Antibody variants against a bacterial DUF6471 domain-containing protein

The antibody Fv covers a largely helical surface of a bacterial DUF6471 domain-containing protein. A helix rich in charged side chains runs through the middle of the site. On one side, the heavy chain meets a patch of leucine and cysteine edged by a glutamate. On the other, the light chain meets a polar loop and the start of the next helix.

Target sequence: MWRETVSRIIKSEMSARGVKYQDLSDRLKTLGIQQSADNLRNKINKGILGADLFVQILLCLESQALDMVRVKGITEDVKKNAPNK

Starting Fv sequence: VH: QVQLVQSGAEVKKPGSSVKVSCKASGYTGSFNYYSWVRQAPGQGLEYLGYIVAYLDHTNYNEKFKGRVTITADKSTSTAYMELSSLRSEDTAVYYCARDTSRVSPFDAMGVWGQGTMVTVSS VL: DVVMTQSPLSLPVTLGQPASISCRSSQSVEFSDGVAYLNWFQQRPGQSPRRLIYKGSNRSSGVPDRFSGSGSGTDFTLKISRVEAEDVGVYYCMQFQQTPWTFGQGTKLEIK

Co-folded model of the target and the binder:
Amino acid sequence: MWRETVSRIIKSEMSARGVKYQDLSDRLKTLGIQQSADNLRNKINKGILGADLFVQILLCLESQALDMVRVKGITEDVKKNAPNK
Amino acid sequence: QVQLVQSGAEVKKPGSSVKVSCKASGYTGSFNYYSWVRQAPGQGLEYLGYIVAYLDHTNYNEKFKGRVTITADKSTSTAYMELSSLRSEDTAVYYCARDTSRVSPFDAMGVWGQGTMVTVSS
Amino acid sequence: DVVMTQSPLSLPVTLGQPASISCRSSQSVEFSDGVAYLNWFQQRPGQSPRRLIYKGSNRSSGVPDRFSGSGSGTDFTLKISRVEAEDVGVYYCMQFQQTPWTFGQGTKLEIK
């Protein structure tokens, strides 16, 4: 549940800005953060990343704030669509 | 679409400082950065550093440690490079460059300014 | 620092003939996923540099298809299939896998 919520938070920010995994990798690289597009895809799809990388990703996506109302909505959608869970 | 226009040529004395400007037009990308490169007469290209304007994050070539300062003014879409303690060896054309993508720096130095000649002579 | 070595440094070519410029790095400029952080630039006489190829093999917008980039790891090549008069200038490779970003010495292409 929570891993999918993390994944969707990041993916929705990427989609809103037209940023693909290689673009995100390139942005992180300008900050000295070495994350390949393949690693980002894997970590983001699985929702398995450290809080530090999560913050770094949101900064590179120019996120102004983490909107907890929106996060709650994502969590509810994930819960509603979870099979046998 | 992005155009970079740099400030005019400068003649400086050894020991002084120079500040070159680089104004971007025709493009207001969200994640952007400016890099600076120089070329001494008859010589190749040399990297000075870059700034990620959104985060005010800089990276400098250690060769110029303590002498180069790169800044940006987001409200005017202008980047600046200041080189201090000038020597005759700093005589060069100074270029700014940035990415062409609105979403990624992955195509580094896709757009270049016209160059600014800085001459250091006694 | 990653040292970038170009060869040849001077390249006289007959119009209409192919040209090839080599760029070799002192260490890999590929990231772990095989993405090469290597660009090629052209500087015509009296002009600012212009990016031709980014990330090893991707042609920049507006660059003729007679220009191509290839290679991997530490060895990269810029090819011009048929040299034209407007191709005169100095060509540079640059790595941006790690800072400081470093350029090759340049290859001066001339029409003989």

All structures and changes in binding described here come from computation, and none has been measured. Binder residues carry H: for the heavy chain or L: for the light chain, while target residues have no prefix. Numbering is sequential along each chain and follows no antibody scheme. Each variant is built on and compared with the current lead, which is initially the starting Fv.

The first variant combines H:F31W with L:F31D, and predicted affinity rises. In CDR-H1, H:Trp31 lies against Arg27, Cys60 and Glu62 as the phenylalanine does, and keeps the backbone hydrogen bond to Glu62. Its larger ring may cover this patch more fully. In CDR-L1, L:Asp31 gives up packing along Gln34, Gln35 and Ser36 and only grazes Ser36. Meanwhile, L:Ser32 gains a hydrogen bond to Ser36, and H:Phe106 gains contact with Lys29 and Thr30. Neither edit can be credited alone, and both pass into the current lead.

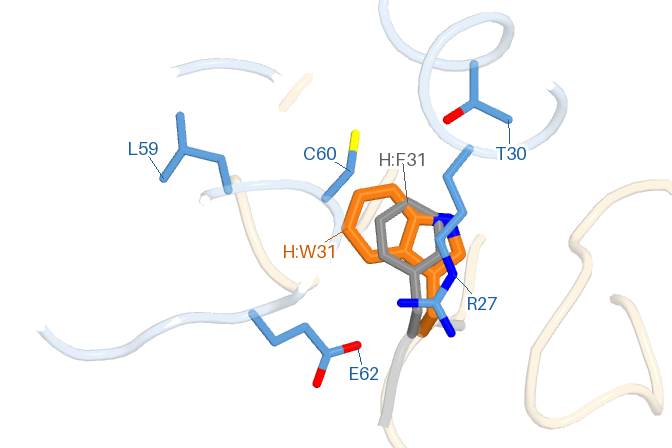
H:F31W beside Arg27, Cys60 and Glu62, with the old side chain in gray, the new one in orange and target residues in blue. Each close-up shows one of several predicted models, with close polar atoms joined by dashes; some don't hold up in repeat predictions, and the text doesn't count them.

With L:D33N and L:Y37Q in CDR-L1, the Fv is predicted to bind more weakly. L:Asn33 removes a negative charge near Asp38 and bonds to Ser25, but loses the hydrogen bonds to Ser36 and the Asp38 backbone. L:Gln37 bonds to Lys29 in place of the tyrosine's bonds to Gln22 and Asp26. The original polar network seems to be worth more than any relief from charge repulsion.

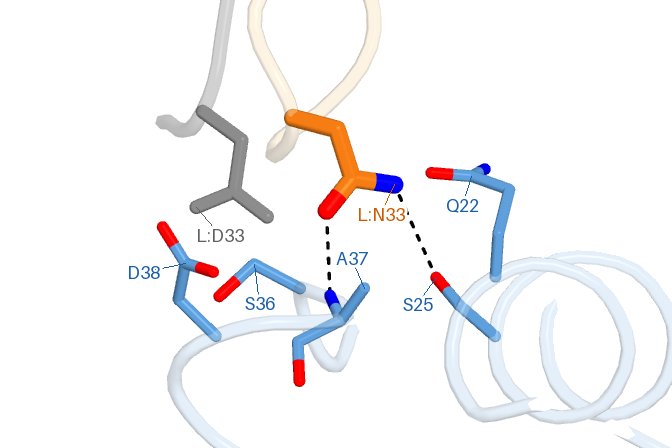
L:D33N with Ser25, Ser36, Ala37 and Asp38 of the target.

Pairing H:W31Y with L:Y37D makes predicted affinity fall sharply. The complex has no reliably modelled arrangement, so the new contacts are unknown. An aspartate in place of L:Tyr37 would remove the ring that rests on Lys29 and bring negative charge toward Asp26, a plausible source of trouble.

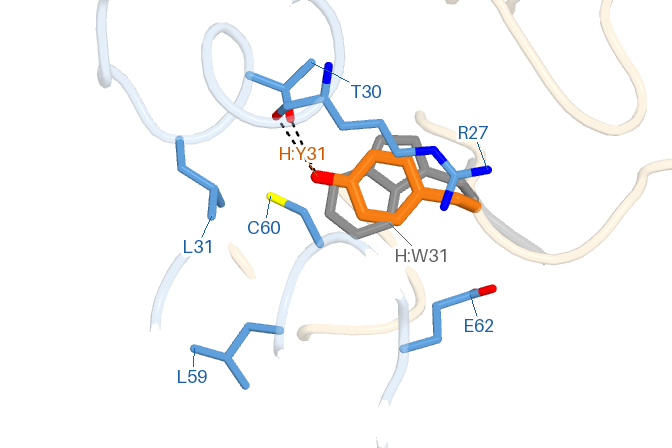
H:W31Y with target residues including Arg27, Thr30, Cys60 and Glu62.

The variant carrying H:Y54W and L:D33R is predicted to bind more weakly. Both new residues make attractive contacts: H:Trp54 in CDR-H2 bonds to the Leu59 backbone and touches Glu62 and Gln64, while L:Arg33 forms a salt bridge with Asp38. However, the hydrogen bonds from L:Asp33 to Ser36 and the backbone of Ala37 and Asp38 disappear, as does the one from L:Ser32. Aspartate suits the exposed backbone amides at the start of a helix, which may matter more here than pairing opposite charges.

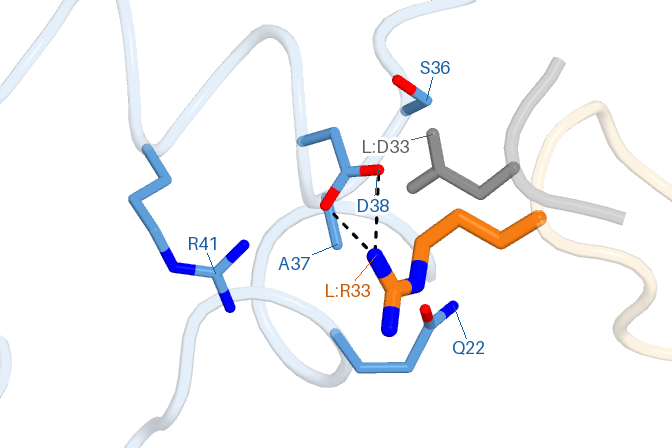
L:D33R near Ser36, Ala37, Asp38 and Arg41.

The combination of H:R102M and L:F96Y is predicted to be neutral. These residues, in CDR-H3 and CDR-L3, only brush Arg27 and Lys29 respectively, both before and after editing. Such marginal contact fits the lack of change, and neither edit is kept.

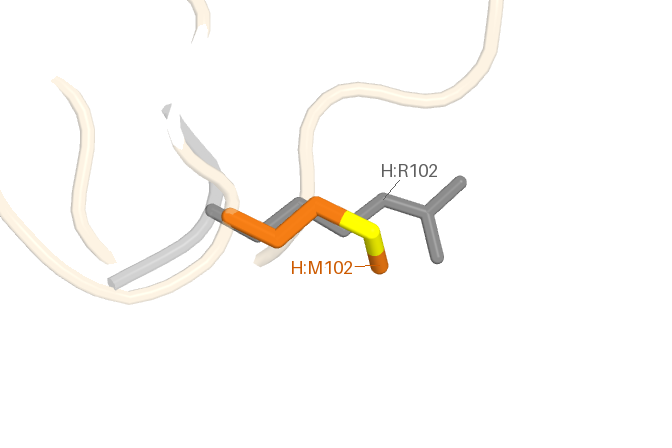
H:R102M, with no target residue near enough to be drawn.

Predicted affinity falls when H:W31M is joined by H:H57R. H:Met31 still reaches Arg27 and Glu62, but lacks the tryptophan's contact with Cys60 and its backbone bond to Glu62. In CDR-H2, H:Arg57 rests on Leu31 just as the histidine does. The visible losses suggest that a flexible chain is a poor substitute for a broad ring, though an added charge beside a leucine could also contribute.

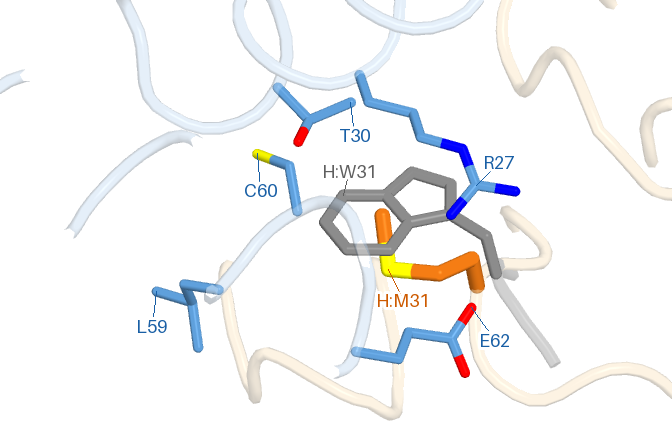
H:W31M alongside Arg27, Cys60 and Glu62.

Together, H:S30K and L:K55T are predicted to be strongly deleterious. In the current lead, H:Ser30 hydrogen-bonds to Glu62, and L:Lys55 in CDR-L2 forms a salt bridge with Asp26. The variant's placement is too uncertain to interpret, but a short, neutral threonine cannot preserve that bridge. Any attraction between the new lysine and Glu62 appears not to compensate.

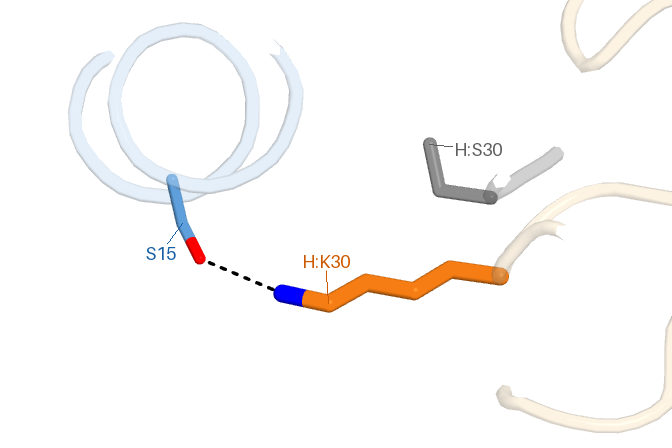
H:S30K and target Ser15, with the current lead superimposed on the variant's pose.

Introducing H:W31Q and L:S32Y gives an Fv predicted to bind far more weakly. No dependable binding geometry emerges. Judging from the earlier contacts, glutamine removes the aromatic surface over Arg27 and Cys60, while tyrosine may be too bulky for the place where L:Ser32 bonds to Ser36.

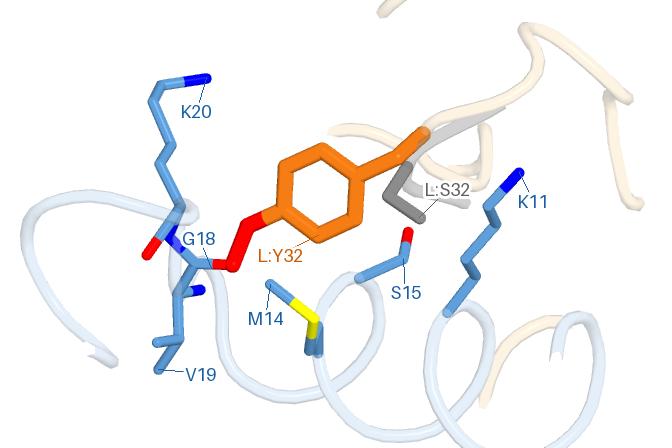
L:S32Y with Lys11, Met14, Ser15 and Lys20, the current lead being overlaid on the variant's pose.

For H:W31N with H:P105Y, predicted affinity falls steeply. In the current lead, H:Pro105 of CDR-H3 sits against Asp26, Arg27 and Thr30 on the central helix. Tyrosine there could crowd the helix or reshape the loop, and asparagine offers much less surface than H:Trp31. Both ideas remain inferences, since the modelled complex is unreliable.

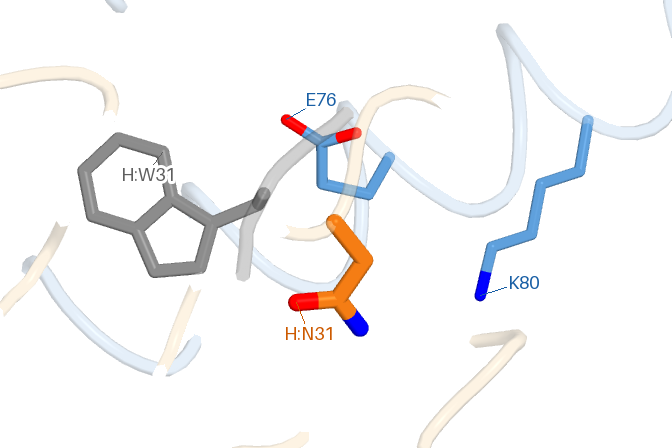
H:W31N with Glu76 and Lys80, after the current lead is aligned to the variant's pose.

The edits H:W31E and H:F106Y are predicted to be highly deleterious as a pair, and they leave the Fv without a well-defined position on the target. Glutamate would put a negative charge where the tryptophan meets Glu62. Tyrosine adds a hydroxyl to a ring already lying against Asp26, Lys29 and Thr30, where room may be limited.

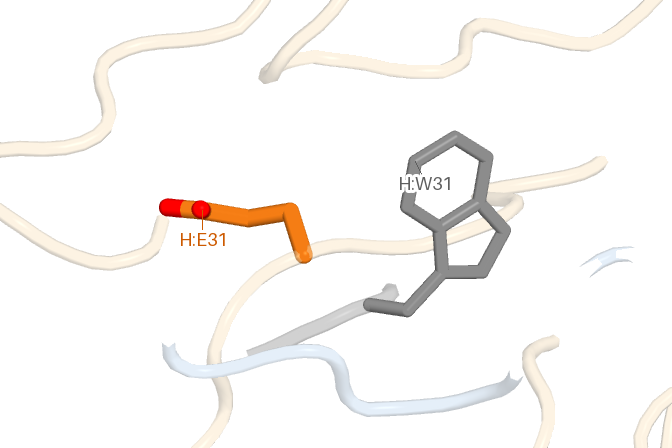
H:W31E with the current lead overlaid on the variant's pose and no target residue within drawing range.

A variant with H:S30R and H:W31Y is predicted to bind more weakly. H:Arg30 only skims Glu62 and Gln64, losing the serine's hydrogen bond without forming a salt bridge. H:Tyr31 keeps the packing against Arg27, Cys60 and Glu62, but not the backbone bond to Glu62. A looser hold of CDR-H1 on this glutamate is a likely explanation.

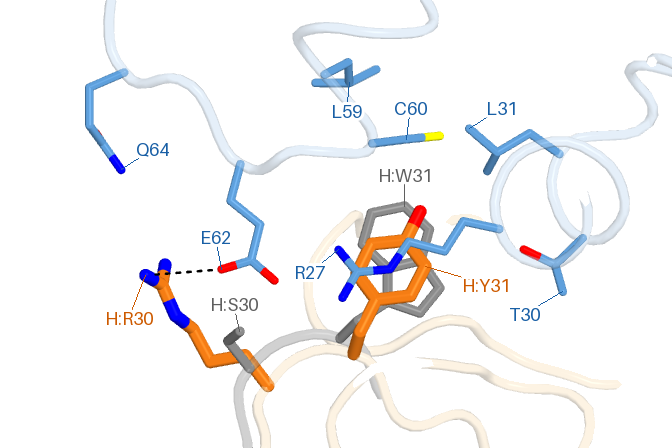
H:S30R and H:W31Y with Arg27, Cys60, Glu62 and Gln64.

When L:V35Y and L:Y37W enlarge two CDR-L1 side chains, predicted affinity falls by a wide margin. L:Val35 makes only glancing contact with Gln22, whereas L:Tyr37 hydrogen-bonds to both Gln22 and Asp26. Tryptophan lacks the tyrosine's hydroxyl, and two larger rings may be hard to accommodate. The variant's structure is too uncertain to confirm either effect.

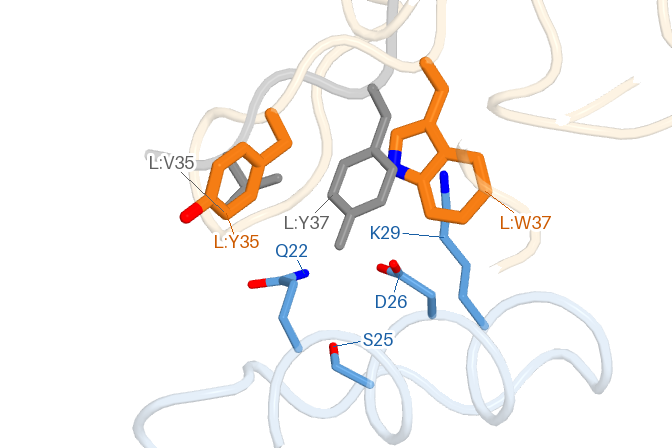
L:V35Y and L:Y37W with Gln22, Ser25, Asp26 and Lys29.

Combining H:S30N with H:L55F is predicted to be deleterious. H:Asn30 retains a hydrogen bond to Glu62 and also packs against it, while H:Phe55 in CDR-H2 extends the leucine's contact with Leu31 to Leu59. The one evident loss is the contact between neighbouring H:Tyr54 and Glu62, so the contacts do not readily explain the result.

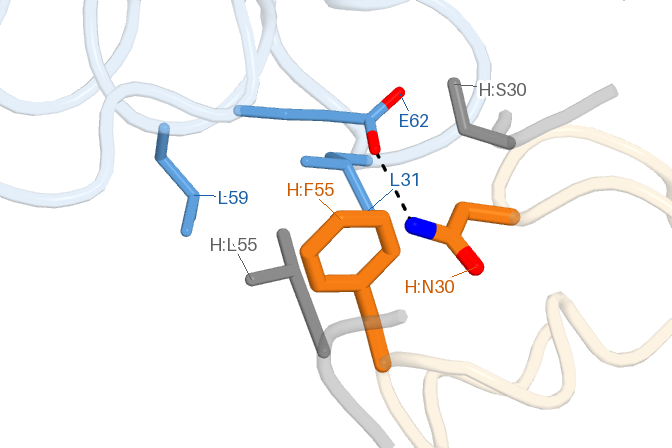
H:S30N and H:L55F beside Leu31, Leu59 and Glu62.

With H:S104R and H:F106G in CDR-H3, the Fv is predicted to bind more tightly. H:Arg104 trades the serine's hydrogen bond to Asp26 for packing and a salt bridge with Asp23, a good chemical match for this acidic stretch of helix. H:Gly106 gives up the ring's contacts with Asp26, Lys29 and Thr30, staying just within reach of Asp26, and H:Val103 loses contact with Asp23. The new charge pair may outweigh the lost packing, or glycine may let the loop settle more comfortably. Both edits join the current lead.

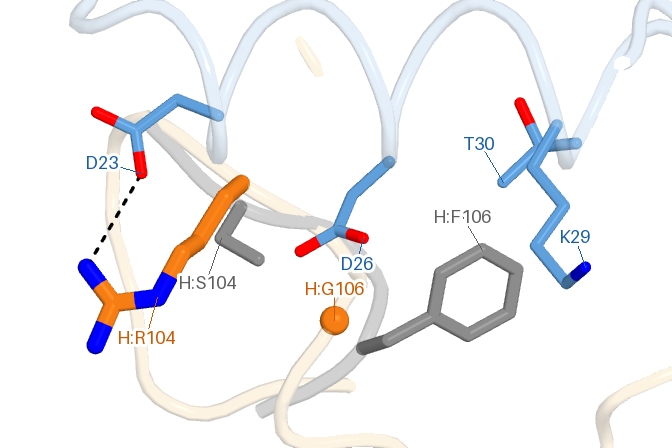
H:S104R and H:F106G with Asp23, Asp26, Lys29 and Thr30.

Predicted affinity falls with H:R104I and L:F96L. H:Ile104 cannot form the salt bridge and hardly reaches Asp23, while L:Leu96 remains as peripheral to Lys29 as the phenylalanine. This is consistent with a useful role for the arginine's charge, although the light-chain edit cannot be ruled out.

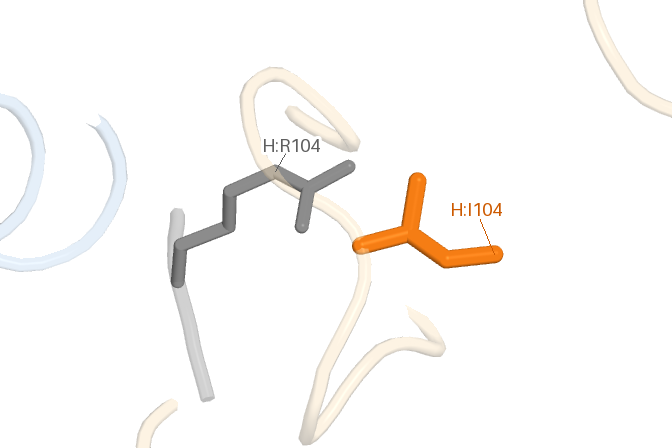
H:R104I with the current lead superimposed on the variant's pose and no target residue close enough to show.

The pair H:Y33V and H:V103A is predicted to be beneficial. H:Tyr33 in CDR-H1 has no persistent target contact, whereas the smaller valine packs against Thr30. H:Ala103 loses the backbone hydrogen bond that H:Val103 makes to Arg27. Elsewhere, H:Tyr54 gains a hydrogen bond to Gln64, and H:Trp31 loses a contact with Leu31. Smaller side chains may allow the heavy-chain loops to seat differently, and both edits are carried forward.

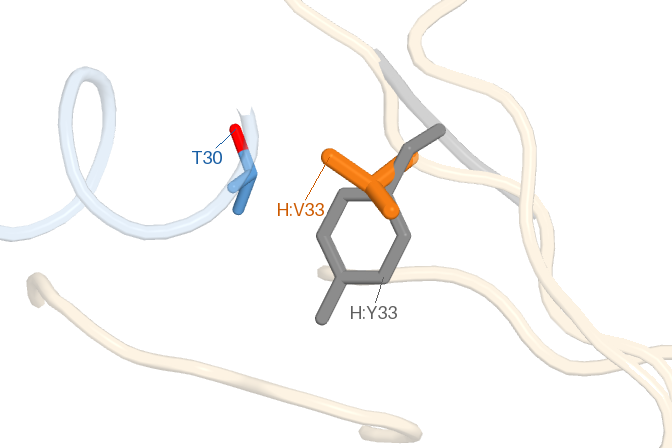
H:Y33V next to target Thr30.

Adding H:P105L and H:G106R leaves predicted affinity about unchanged. In the current lead, H:Pro105 now rests on Asp23, and the backbone of H:Gly106 bonds to Asp26. Both replacements merely graze Asp26, and the arginine forms no salt bridge. The contacts do not show why these losses are tolerated. The current lead stays as it is.

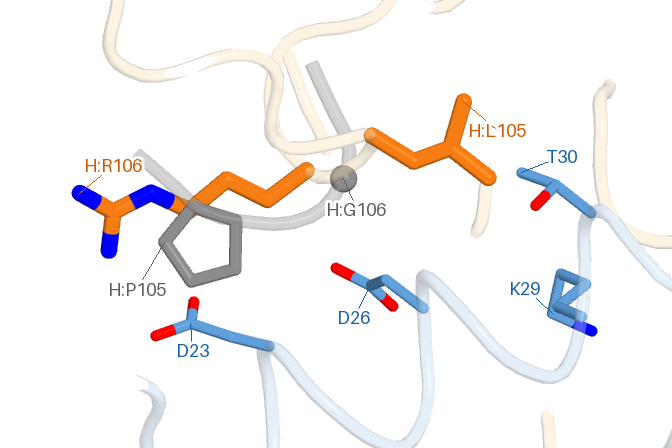
H:P105L and H:G106R with Asp23, Asp26, Lys29 and Thr30, the current lead being overlaid on the variant's pose.

The variant bearing H:W31Y and H:T100V is predicted to bind more weakly. H:Tyr31 preserves the packing against Arg27, Cys60 and Glu62 and adds hydrogen bonds to Thr30, to the Arg27 backbone and, through its own backbone, to Glu62. Neither H:Thr100 nor its replacement makes lasting contact with the target. Ring area may count for more than the added bonds, or the valine may disturb CDR-H3 from within.

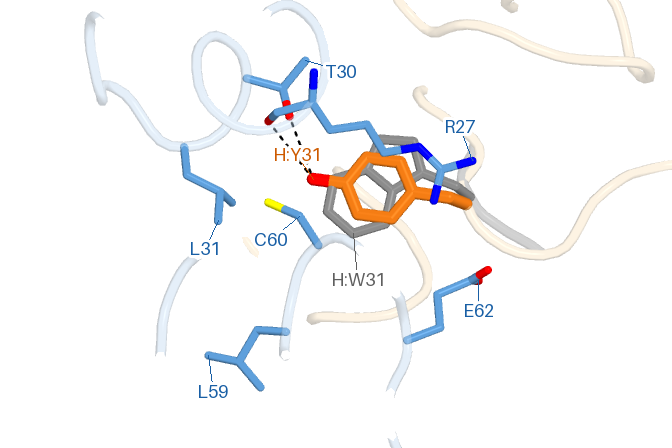
H:W31Y among Arg27, Thr30, Cys60 and Glu62.

The best design overall is the lead established by H:Y33V and H:V103A, which also carries H:F31W, H:S104R, H:F106G and L:F31D. It is predicted to bind far more tightly than the starting Fv, and its interface is modelled with confidence.

Final Fv sequence: VH: QVQLVQSGAEVKKPGSSVKVSCKASGYTGSWNVYSWVRQAPGQGLEYLGYIVAYLDHTNYNEKFKGRVTITADKSTSTAYMELSSLRSEDTAVYYCARDTSRARPGDAMGVWGQGTMVTVSS VL: DVVMTQSPLSLPVTLGQPASISCRSSQSVEDSDGVAYLNWFQQRPGQSPRRLIYKGSNRSSGVPDRFSGSGSGTDFTLKISRVEAEDVGVYYCMQFQQTPWTFGQGTKLEIK

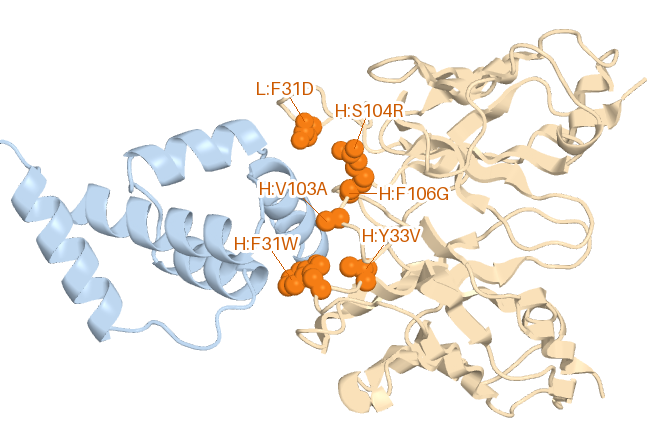
The whole final complex, with the target in pale blue, the binder in pale orange and side chains that differ from the start as orange spheres.

On the heavy-chain side, the predictions favor a broad aromatic ring over Arg27, Cys60 and Glu62, best supplied by H:Trp31. Every variant that replaces it has lower predicted affinity, though each also carries a second edit. Around it, they favor small, polar H:Ser30 at Glu62, H:Tyr54 at Glu62 and Gln64, H:Leu55 and H:His57 over Leu31, and compact H:Val33 with H:Tyr50 at Thr30. In CDR-H3, the preferred combination is H:Arg104 with small H:Ala103 and H:Gly106. That preference is less firm, because the salt bridge to Asp23 is not among the final design's contacts, and H:P105L with H:G106R is tolerated.

On the light-chain side, the predictions favor well-placed polar groups: the hydroxyl of L:Tyr37 for Gln22 and Asp26, the positive charge of L:Lys55 for Asp26, and L:Gln97 for Lys29. Short L:Ser32 and L:Asp33 hold Ser36, and the aspartate also binds the adjoining helix backbone despite the like charge of Asp38. Within the limits of paired edits, the predictions argue against shrinking H:Trp31, replacing L:Tyr37 or L:Lys55, enlarging H:Ser30 or L:Ser32, and giving up the hydrogen bonds of L:Asp33 for the sake of a better charge match.